Nanobody mutations against a cupin type-2 domain-containing protein

Target, a cupin type-2 domain-containing protein: MDIIKNGAKPTAEGPADYFTGSVAINAPFQASEPARVGGATVSFQPAARTAWHTHPLGQTLIVTEGEGLVQEWGKEAQVISKGDIIWIRPGVKHWHGASSTCAMTHIAIAESLEGKAVDWLEHVSDEQYPQ

Starting nanobody, numbered sequentially along the chain: QVQLQESGGGLVQAGGSLRLSCAASGSTSSIIIYGWYRQAPGKLRELVAAINRRGTTTYADSVKGRFTISRDNAKNTVYLQMNSLKAEDTAVYYCNAFSLTRSGWRDYWGQGTQVTVSS

Here is the predicted structure of the unmutated complex.
Amino acid sequence: MDIIKNGAKPTAEGPADYFTGSVAINAPFQASEPARVGGATVSFQPAARTAWHTHPLGQTLIVTEGEGLVQEWGKEAQVISKGDIIWIRPGVKHWHGASSTCAMTHIAIAESLEGKAVDWLEHVSDEQYPQ
Amino acid sequence: QVQLQESGGGLVQAGGSLRLSCAASGSTSSIIIYGWYRQAPGKLRELVAAINRRGTTTYADSVKGRFTISRDNAKNTVYLQMNSLKAEDTAVYYCNAFSLTRSGWRDYWGQGTQVTVSS
Repeated sequence: MDIIKNGAKPTAEGPADYFTGSVAINAPFQASEPARVGGATVSFQPAARTAWHTHPLGQTLIVTEGEGLVQEWGKEAQVISKGDIIWIRPGVKHWHGASSTCAMTHIAIAESLEGKAVDWLEHVSDEQYPQ
Repeated sequence: QVQLQESGGGLVQAGGSLRLSCAASGSTSSIIIYGWYRQAPGKLRELVAAINRRGTTTYADSVKGRFTISRDNAKNTVYLQMNSLKAEDTAVYYCNAFSLTRSGWRDYWGQGTQVTVSS
């Protein structure tokens, strides 16, 4: 049994290759074999967001604070808020982040398939981002 | 891939000092957090210090004020300065790196270095 205490790891900045705006990554974890699940707590400042991406085995988001957005490619963005649970099916191109006026924090959980948990695509442009 | 190699362990008297080094090689630009863990026989592995890319540090209560984590980005090396060592600090010390890559989260471990504190 491993216990990662709250605050045991410092905050990391979300890399600009995969995020737009100010993104903080906290408490990243990776299960030991034979499990393949990993995740982190991710906090977005207003308008901050992921690039478009897919997950080979899907992704679960659990909103813990604030108000954010999630959008599938070709569909309308959906508002998500504290307590919401979002399941993104394998292969679905999507993004998530904060709303333009409110910060948002969620836990992200995904599994790896043959060493790959995510396929990062293009950034979400200011024109694509709902205002 | 990232490879981590620890060095600097050994035998030291209580009250003494040691400096551990962890050399990282491979795809090191994706590393977002380095950590030092320790494990004594029959005990759980414990995170004792961690540092992010900006140099922000965290410490376990058991080592706070005695241990200092630091990094040299040019050398891709992380250090653990251990001062005022106690018998309770005897353990294998492991370097850890946590990366965010195009493939997702990755966790890398060194093979460990023994630290033994004698009275």

Every structure and binding effect described here was predicted computationally, not measured.

Step 1. The starting nanobody received p.Arg54Asn + p.Phe98Tyr + p.Leu100Gln. Its CDR2 residue Arg54 had formed a salt bridge with target Glu13, while in CDR3, Phe98 lay against target Pro28 and Phe29, and Leu100 against Pro15 and Tyr18. The variant was predicted to bind worse and was dropped. Asn54 hardly reached Glu13, Gln100 kept the same neighbours, and Tyr98 added hydrogen bonds to the target backbone at Phe29 and Gly39. Losing a charge pair and putting a polar amide against two rings may have outweighed those bonds.

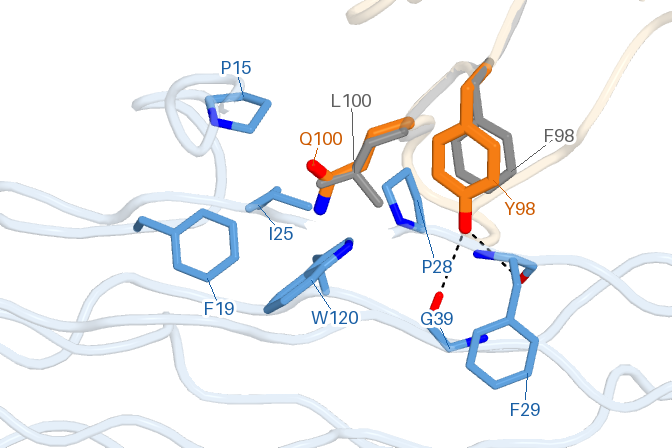
Close-up of p.Phe98Tyr + p.Leu100Gln near target Pro15, Pro28, Phe29 and Gly39, with old side chains gray, new ones orange and target residues blue. Throughout, dashed lines are the polar contacts of just the one model drawn; a bond that most other predictions lack is treated as absent in the text.

Step 2. In CDR2, p.Thr58Arg replaced a threonine that hydrogen-bonded to the backbone of target Ala8 and touched Pro10. Predicted binding was essentially unchanged, so the starting design remained the running best. Arg58 lost the hydrogen bond but rested against both Ala8 and Pro10, suggesting that its long aliphatic stem made up the difference.

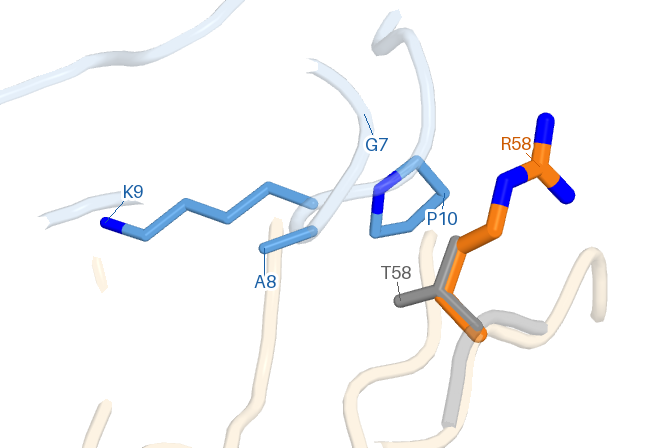
The p.Thr58Arg site beside target Ala8, Lys9 and Pro10.

Step 3. Next came p.Arg54Tyr + p.Phe98Tyr + p.Thr101Ile. Arg54 had paired with target Glu13, Phe98 had covered Pro28 and Phe29, and Thr101 in CDR3 had only grazed Tyr18 and Trp120. The set was expected to reduce affinity and was not kept. Tyr54 offered Glu13 a hydrogen bond in place of the salt bridge, Tyr98 touched only Pro28, and Ile101 remained peripheral. Binder Leu100 also lost target Tyr18. As in step 1, positions 54 and 98 changed together, so their effects could not be separated.

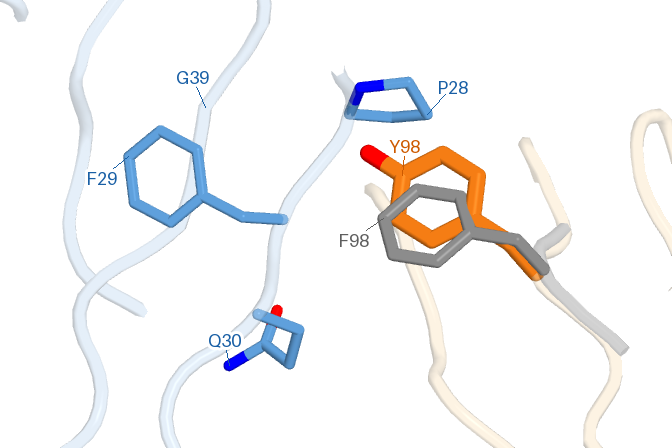
The p.Phe98Tyr mutation with target Pro28, Phe29, Gln30 and Gly39.

Step 4. On its own, p.Phe98Leu removed the binder's aromatic ring from target Pro28 and Phe29. This was predicted to weaken binding, and phenylalanine stayed. Leu98 reached Pro28 alone. Leucine is hydrophobic too, so the likely shortfall was in size and shape: a flat ring can cover more of this surface.

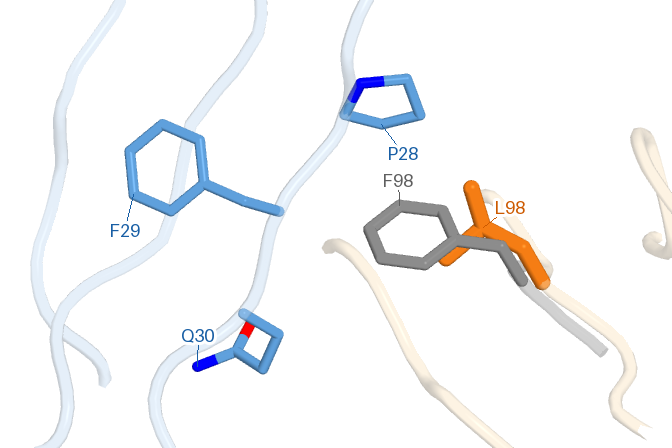
The p.Phe98Leu mutation near target Pro28, Phe29 and Gln30.

Step 5. In CDR1, p.Ile32Leu altered a residue whose only target contact was Ala12. The variant was predicted to bind better and became the running best. Leu32 kept Ala12 and also reached Pro15. Nearby, binder Leu100 gained target Phe19, although Phe98 lost Phe29. Moving the branch point one carbon farther from the backbone probably let the side chain fit this nonpolar patch more closely.

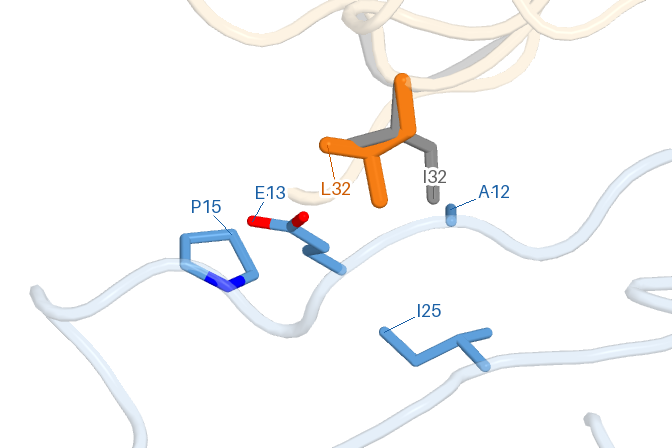
The p.Ile32Leu mutation beside target Ala12, Glu13, Pro15 and Ile25.

Step 6. The neighbouring CDR1 mutation, p.Ile33Trp, replaced a side chain nestled among target Pro10, Ala12 and Pro28. It was predicted to diminish binding and was discarded. Trp33 kept both prolines and picked up Lys9, but lost Ala12. The indole may have been too bulky to settle where isoleucine sat.

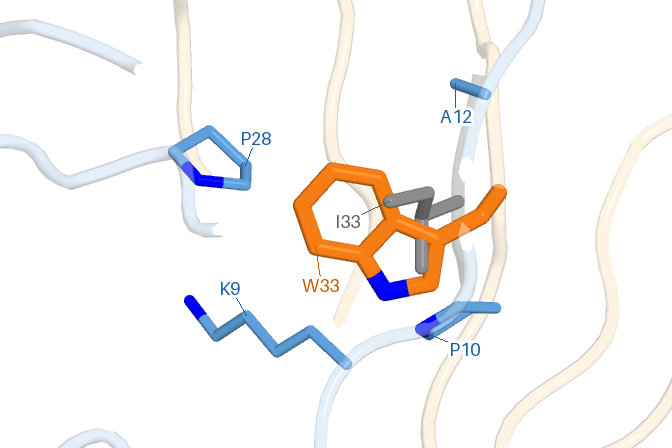
The p.Ile33Trp mutation among target Lys9, Pro10, Ala12 and Pro28.

Step 7. CDR3 received p.Leu100Phe + p.Thr101Asp + p.Ser103Glu. In the running best, Leu100 touched target Pro15, Tyr18 and Phe19, and the backbone of Thr101 hydrogen-bonded to Trp120. Ser103 lay against target Lys116 and paired backbone to backbone with Ala117 and Val118. The combination was expected to enhance affinity, and all three mutations were carried forward. Phe100 extended its contacts to Ile25 and Trp120, while Asp101 and Glu103 preserved those of their predecessors. Better filling of an aromatic-rich patch was the most plausible explanation, though no variant isolated Phe100.

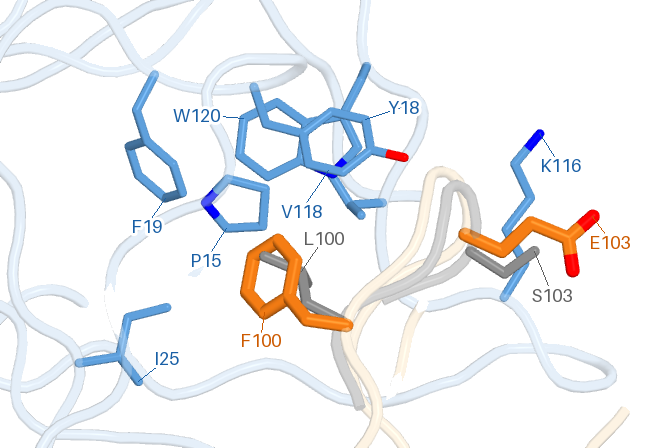
The p.Leu100Phe + p.Ser103Glu mutations with target Pro15, Tyr18, Phe19, Ile25, Lys116, Val118 and Trp120.

Step 8. This step combined p.Thr58Glu + p.Arg106Phe + p.Asp107Glu. Thr58 had touched target Ala8 and Pro10, hydrogen-bonding to the former's backbone. In CDR3, Arg106 had bonded to the backbone of target Gly115, and Asp107 had leaned on Gln30. Binding was predicted to weaken, so the running best stood. Glu58 retained only Pro10, Phe106 touched Gly115 without a hydrogen bond, and Glu107 gained a salt bridge with Lys9 and a backbone hydrogen bond to Gln30. Binder Thr56 also lost target Pro10, so a looser CDR2 fit may have outweighed the gains.

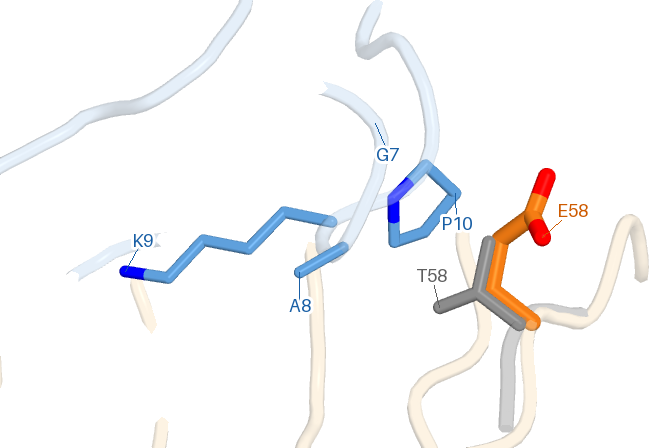
The p.Thr58Glu site beside target Ala8, Lys9 and Pro10.

Step 9. With p.Arg102Lys, the change fell on a CDR3 residue that lay against target Tyr18, hydrogen-bonded to it through its own backbone, and formed a salt bridge with Asp119. Expected affinity stayed about level, and arginine was retained. Lys102 kept both Tyr18 interactions but lost the salt bridge, which therefore seemed to contribute little.

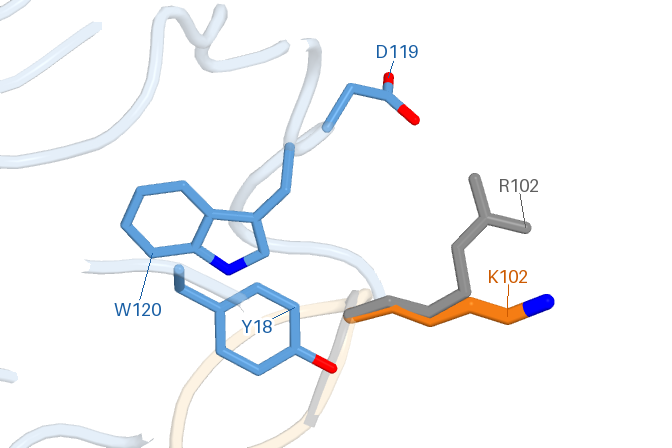
The p.Arg102Lys mutation near target Tyr18, Asp119 and Trp120.

Step 10. Here p.Arg106Phe was tried alone, replacing the binder's hydrogen-bond donor to the backbone of target Gly115. The variant was predicted to bind about as well as the running best and was not adopted. Phe106 merely brushed Gln30, Ser112 and Gly115. The hydrogen bond appeared dispensable, which pointed toward the other two mutations, or the combination, as the problem in step 8.

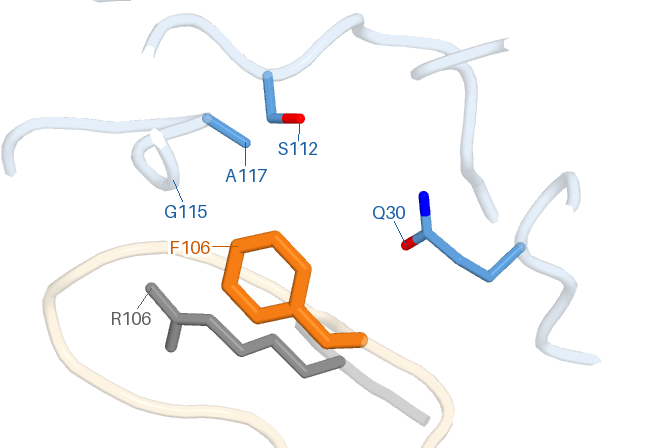
The p.Arg106Phe mutation with target Gln30, Ser112, Gly115 and Ala117.

Step 11. The mutations were p.Ile33Val + p.Asp101Phe + p.Glu103Leu. Ile33 now touched target Pro10 and Ala12, Asp101 made the backbone hydrogen bond to Trp120, and Glu103 contacted Lys116, Ala117 and Val118. The set was predicted to diminish binding sharply and was dropped. Val33 and Leu103 kept those contacts, but Phe101 lost the hydrogen bond. Binder Asn52 lost target Pro10, and framework residues Leu44 and Arg45 lost their hold on target Met1 and Asp2. These scattered losses suggested a shifted fit, with no single mutation clearly responsible.

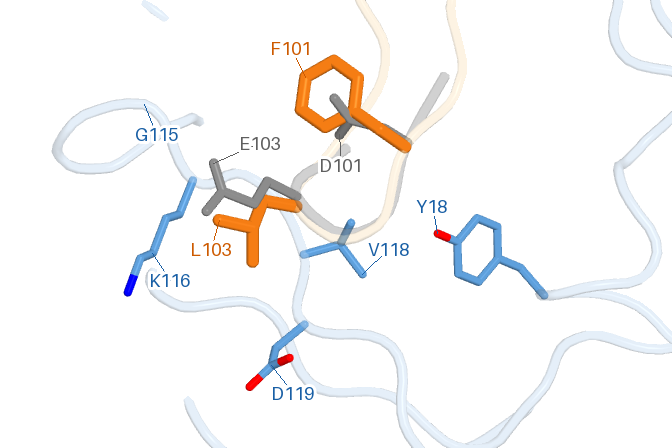
The p.Asp101Phe + p.Glu103Leu mutations near target Tyr18, Lys116, Val118 and Asp119.

Step 12. The mutation p.Phe98Leu returned in the current running best, where the ring lay against target Ile25 and Pro28. This time it was expected to reduce affinity greatly, and again it was rejected. Leu98 kept only Pro28, and framework Leu44, Arg45 and Leu47 lost target Met1, Asp2 and Lys9, respectively. The ring probably helped seat the whole nanobody, and a new salt bridge from binder Asp107 to target Lys9 did not compensate.

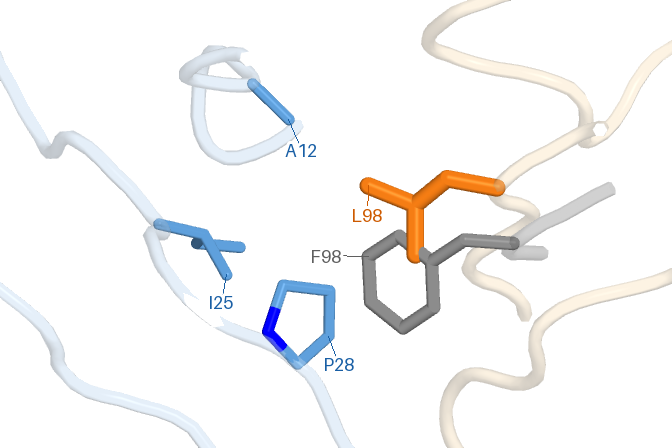
The p.Phe98Leu mutation with target Ala12, Ile25 and Pro28.

Step 13. In CDR3, p.Asp101Glu + p.Arg106Gly + p.Asp107Pro replaced residues that had, respectively, hydrogen-bonded to target Trp120, hydrogen-bonded to Gly115 and touched Gln30. The resulting design was predicted to bind worse and was set aside. Glu101 lost the Trp120 bond, Gly106 made no lasting contact, and Pro107 stayed on Gln30. Binder Trp105 moved from target Gly38 and Gly39 to His55 and Ala117. A flexible glycine beside a rigid proline may have reshaped the loop.

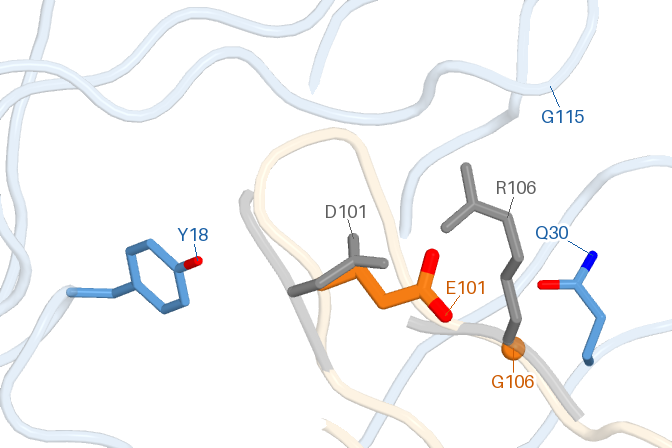
The p.Asp101Glu + p.Arg106Gly mutations near target Tyr18, Gln30 and Gly115.

Step 14. The single mutation p.Phe98Ile put a beta-branched side chain in place of the ring on target Ile25 and Pro28. It was predicted to weaken binding substantially, leaving the running best in place. Ile98 touched Lys9 and Pro28. Although binder Trp105 gained contacts, Leu32 lost target Pro15, Phe100 lost Ile25, and Asp101 lost its bond to Trp120. As with leucine, a smaller aliphatic group seemed unable to support the surrounding interface.

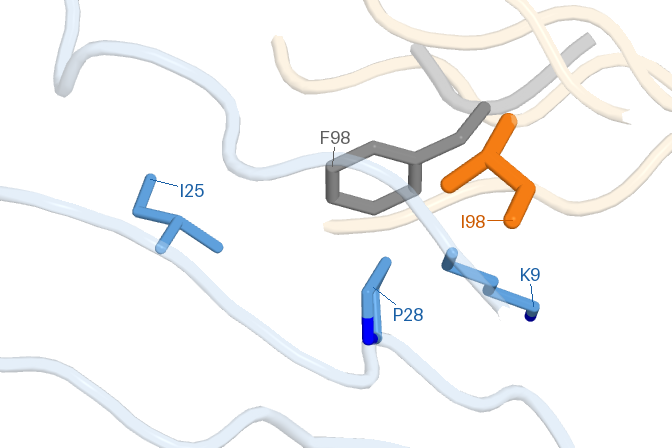
The p.Phe98Ile mutation among target Lys9, Ile25 and Pro28.

Step 15. This step joined p.Asn52Asp + p.Arg102Lys + p.Asp107Glu. Asn52 in CDR2 had touched target Pro10 and hydrogen-bonded to the backbone of Thr11, Arg102 had engaged Tyr18 and Asp119, and Asp107 had touched Gln30. The trio was expected to reduce affinity and was not kept. Asp52 had no stable contact, Lys102 kept only its backbone bond to Tyr18, and Glu107 paired with Lys9. The framework also lost target Met1 and Asp2. Since Lys102 alone had been neutral, Asp52 was a reasonable suspect, lacking asparagine's amide donor, but Glu107 could not be excluded.

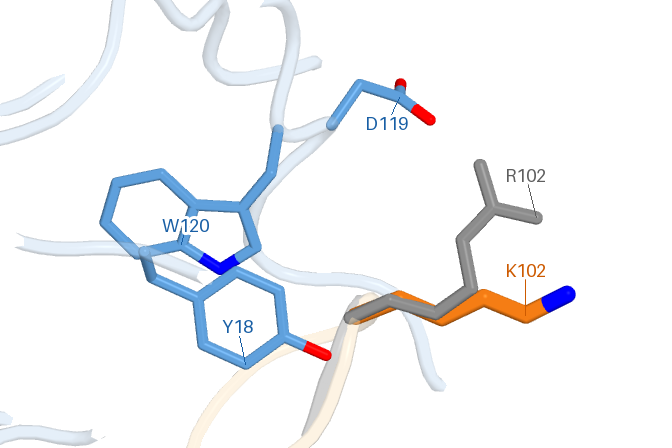
The p.Arg102Lys site beside target Tyr18, Asp119 and Trp120.

The best design overall came from step 7 and carried p.Ile32Leu + p.Leu100Phe + p.Thr101Asp + p.Ser103Glu. It was predicted to bind far better than the starting nanobody, with a confidently modelled interface.

Final sequence: QVQLQESGGGLVQAGGSLRLSCAASGSTSSILIYGWYRQAPGKLRELVAAINRRGTTTYADSVKGRFTISRDNAKNTVYLQMNSLKAEDTAVYYCNAFSFDREGWRDYWGQGTQVTVSS

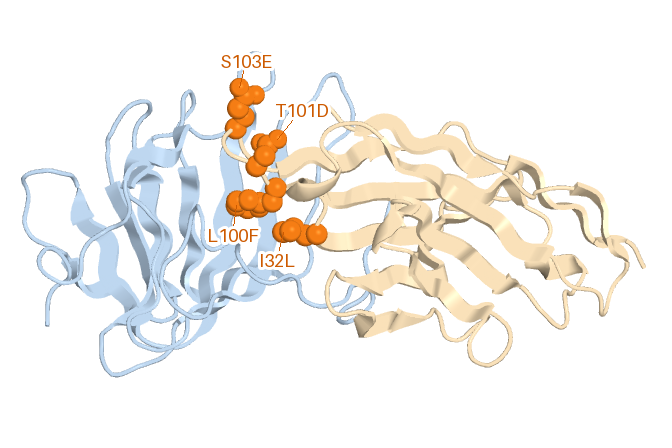
The whole final complex, with the target pale blue, the binder pale orange and side chains that differ from the start as orange spheres.

The predictions favored well-fitted hydrophobic side chains on this target's prolines and aromatic residues. Binder position 98 did best as phenylalanine, against target Ile25 and Pro28. Leucine at 32 bridged target Ala12 and Pro15, isoleucine at 33 suited Pro10 and Ala12, and phenylalanine at 100, introduced alongside Asp101 and Glu103, spanned Pro15, Tyr18, Phe19, Ile25 and Trp120.

Around that core, the favored design kept binder Asn52 bonded to target Thr11, Arg54 paired with Glu13, the CDR3 backbone bonded to Tyr18, Ala117, Val118 and Trp120, and the framework against Met1 and Asp2. Support for these was less direct, since none was tested in isolation. Binder positions 58, 102 and 106 each tolerated a substitution without a predicted gain.

The predictions argued against leucine or isoleucine at binder position 98 and tryptophan at 33. Less certainly, they disfavored tyrosine at 98, aspartate at 52 and loss of the positive charge at 54. A new salt bridge to target Lys9 was no sign of progress, as it appeared only in designs predicted to bind worse.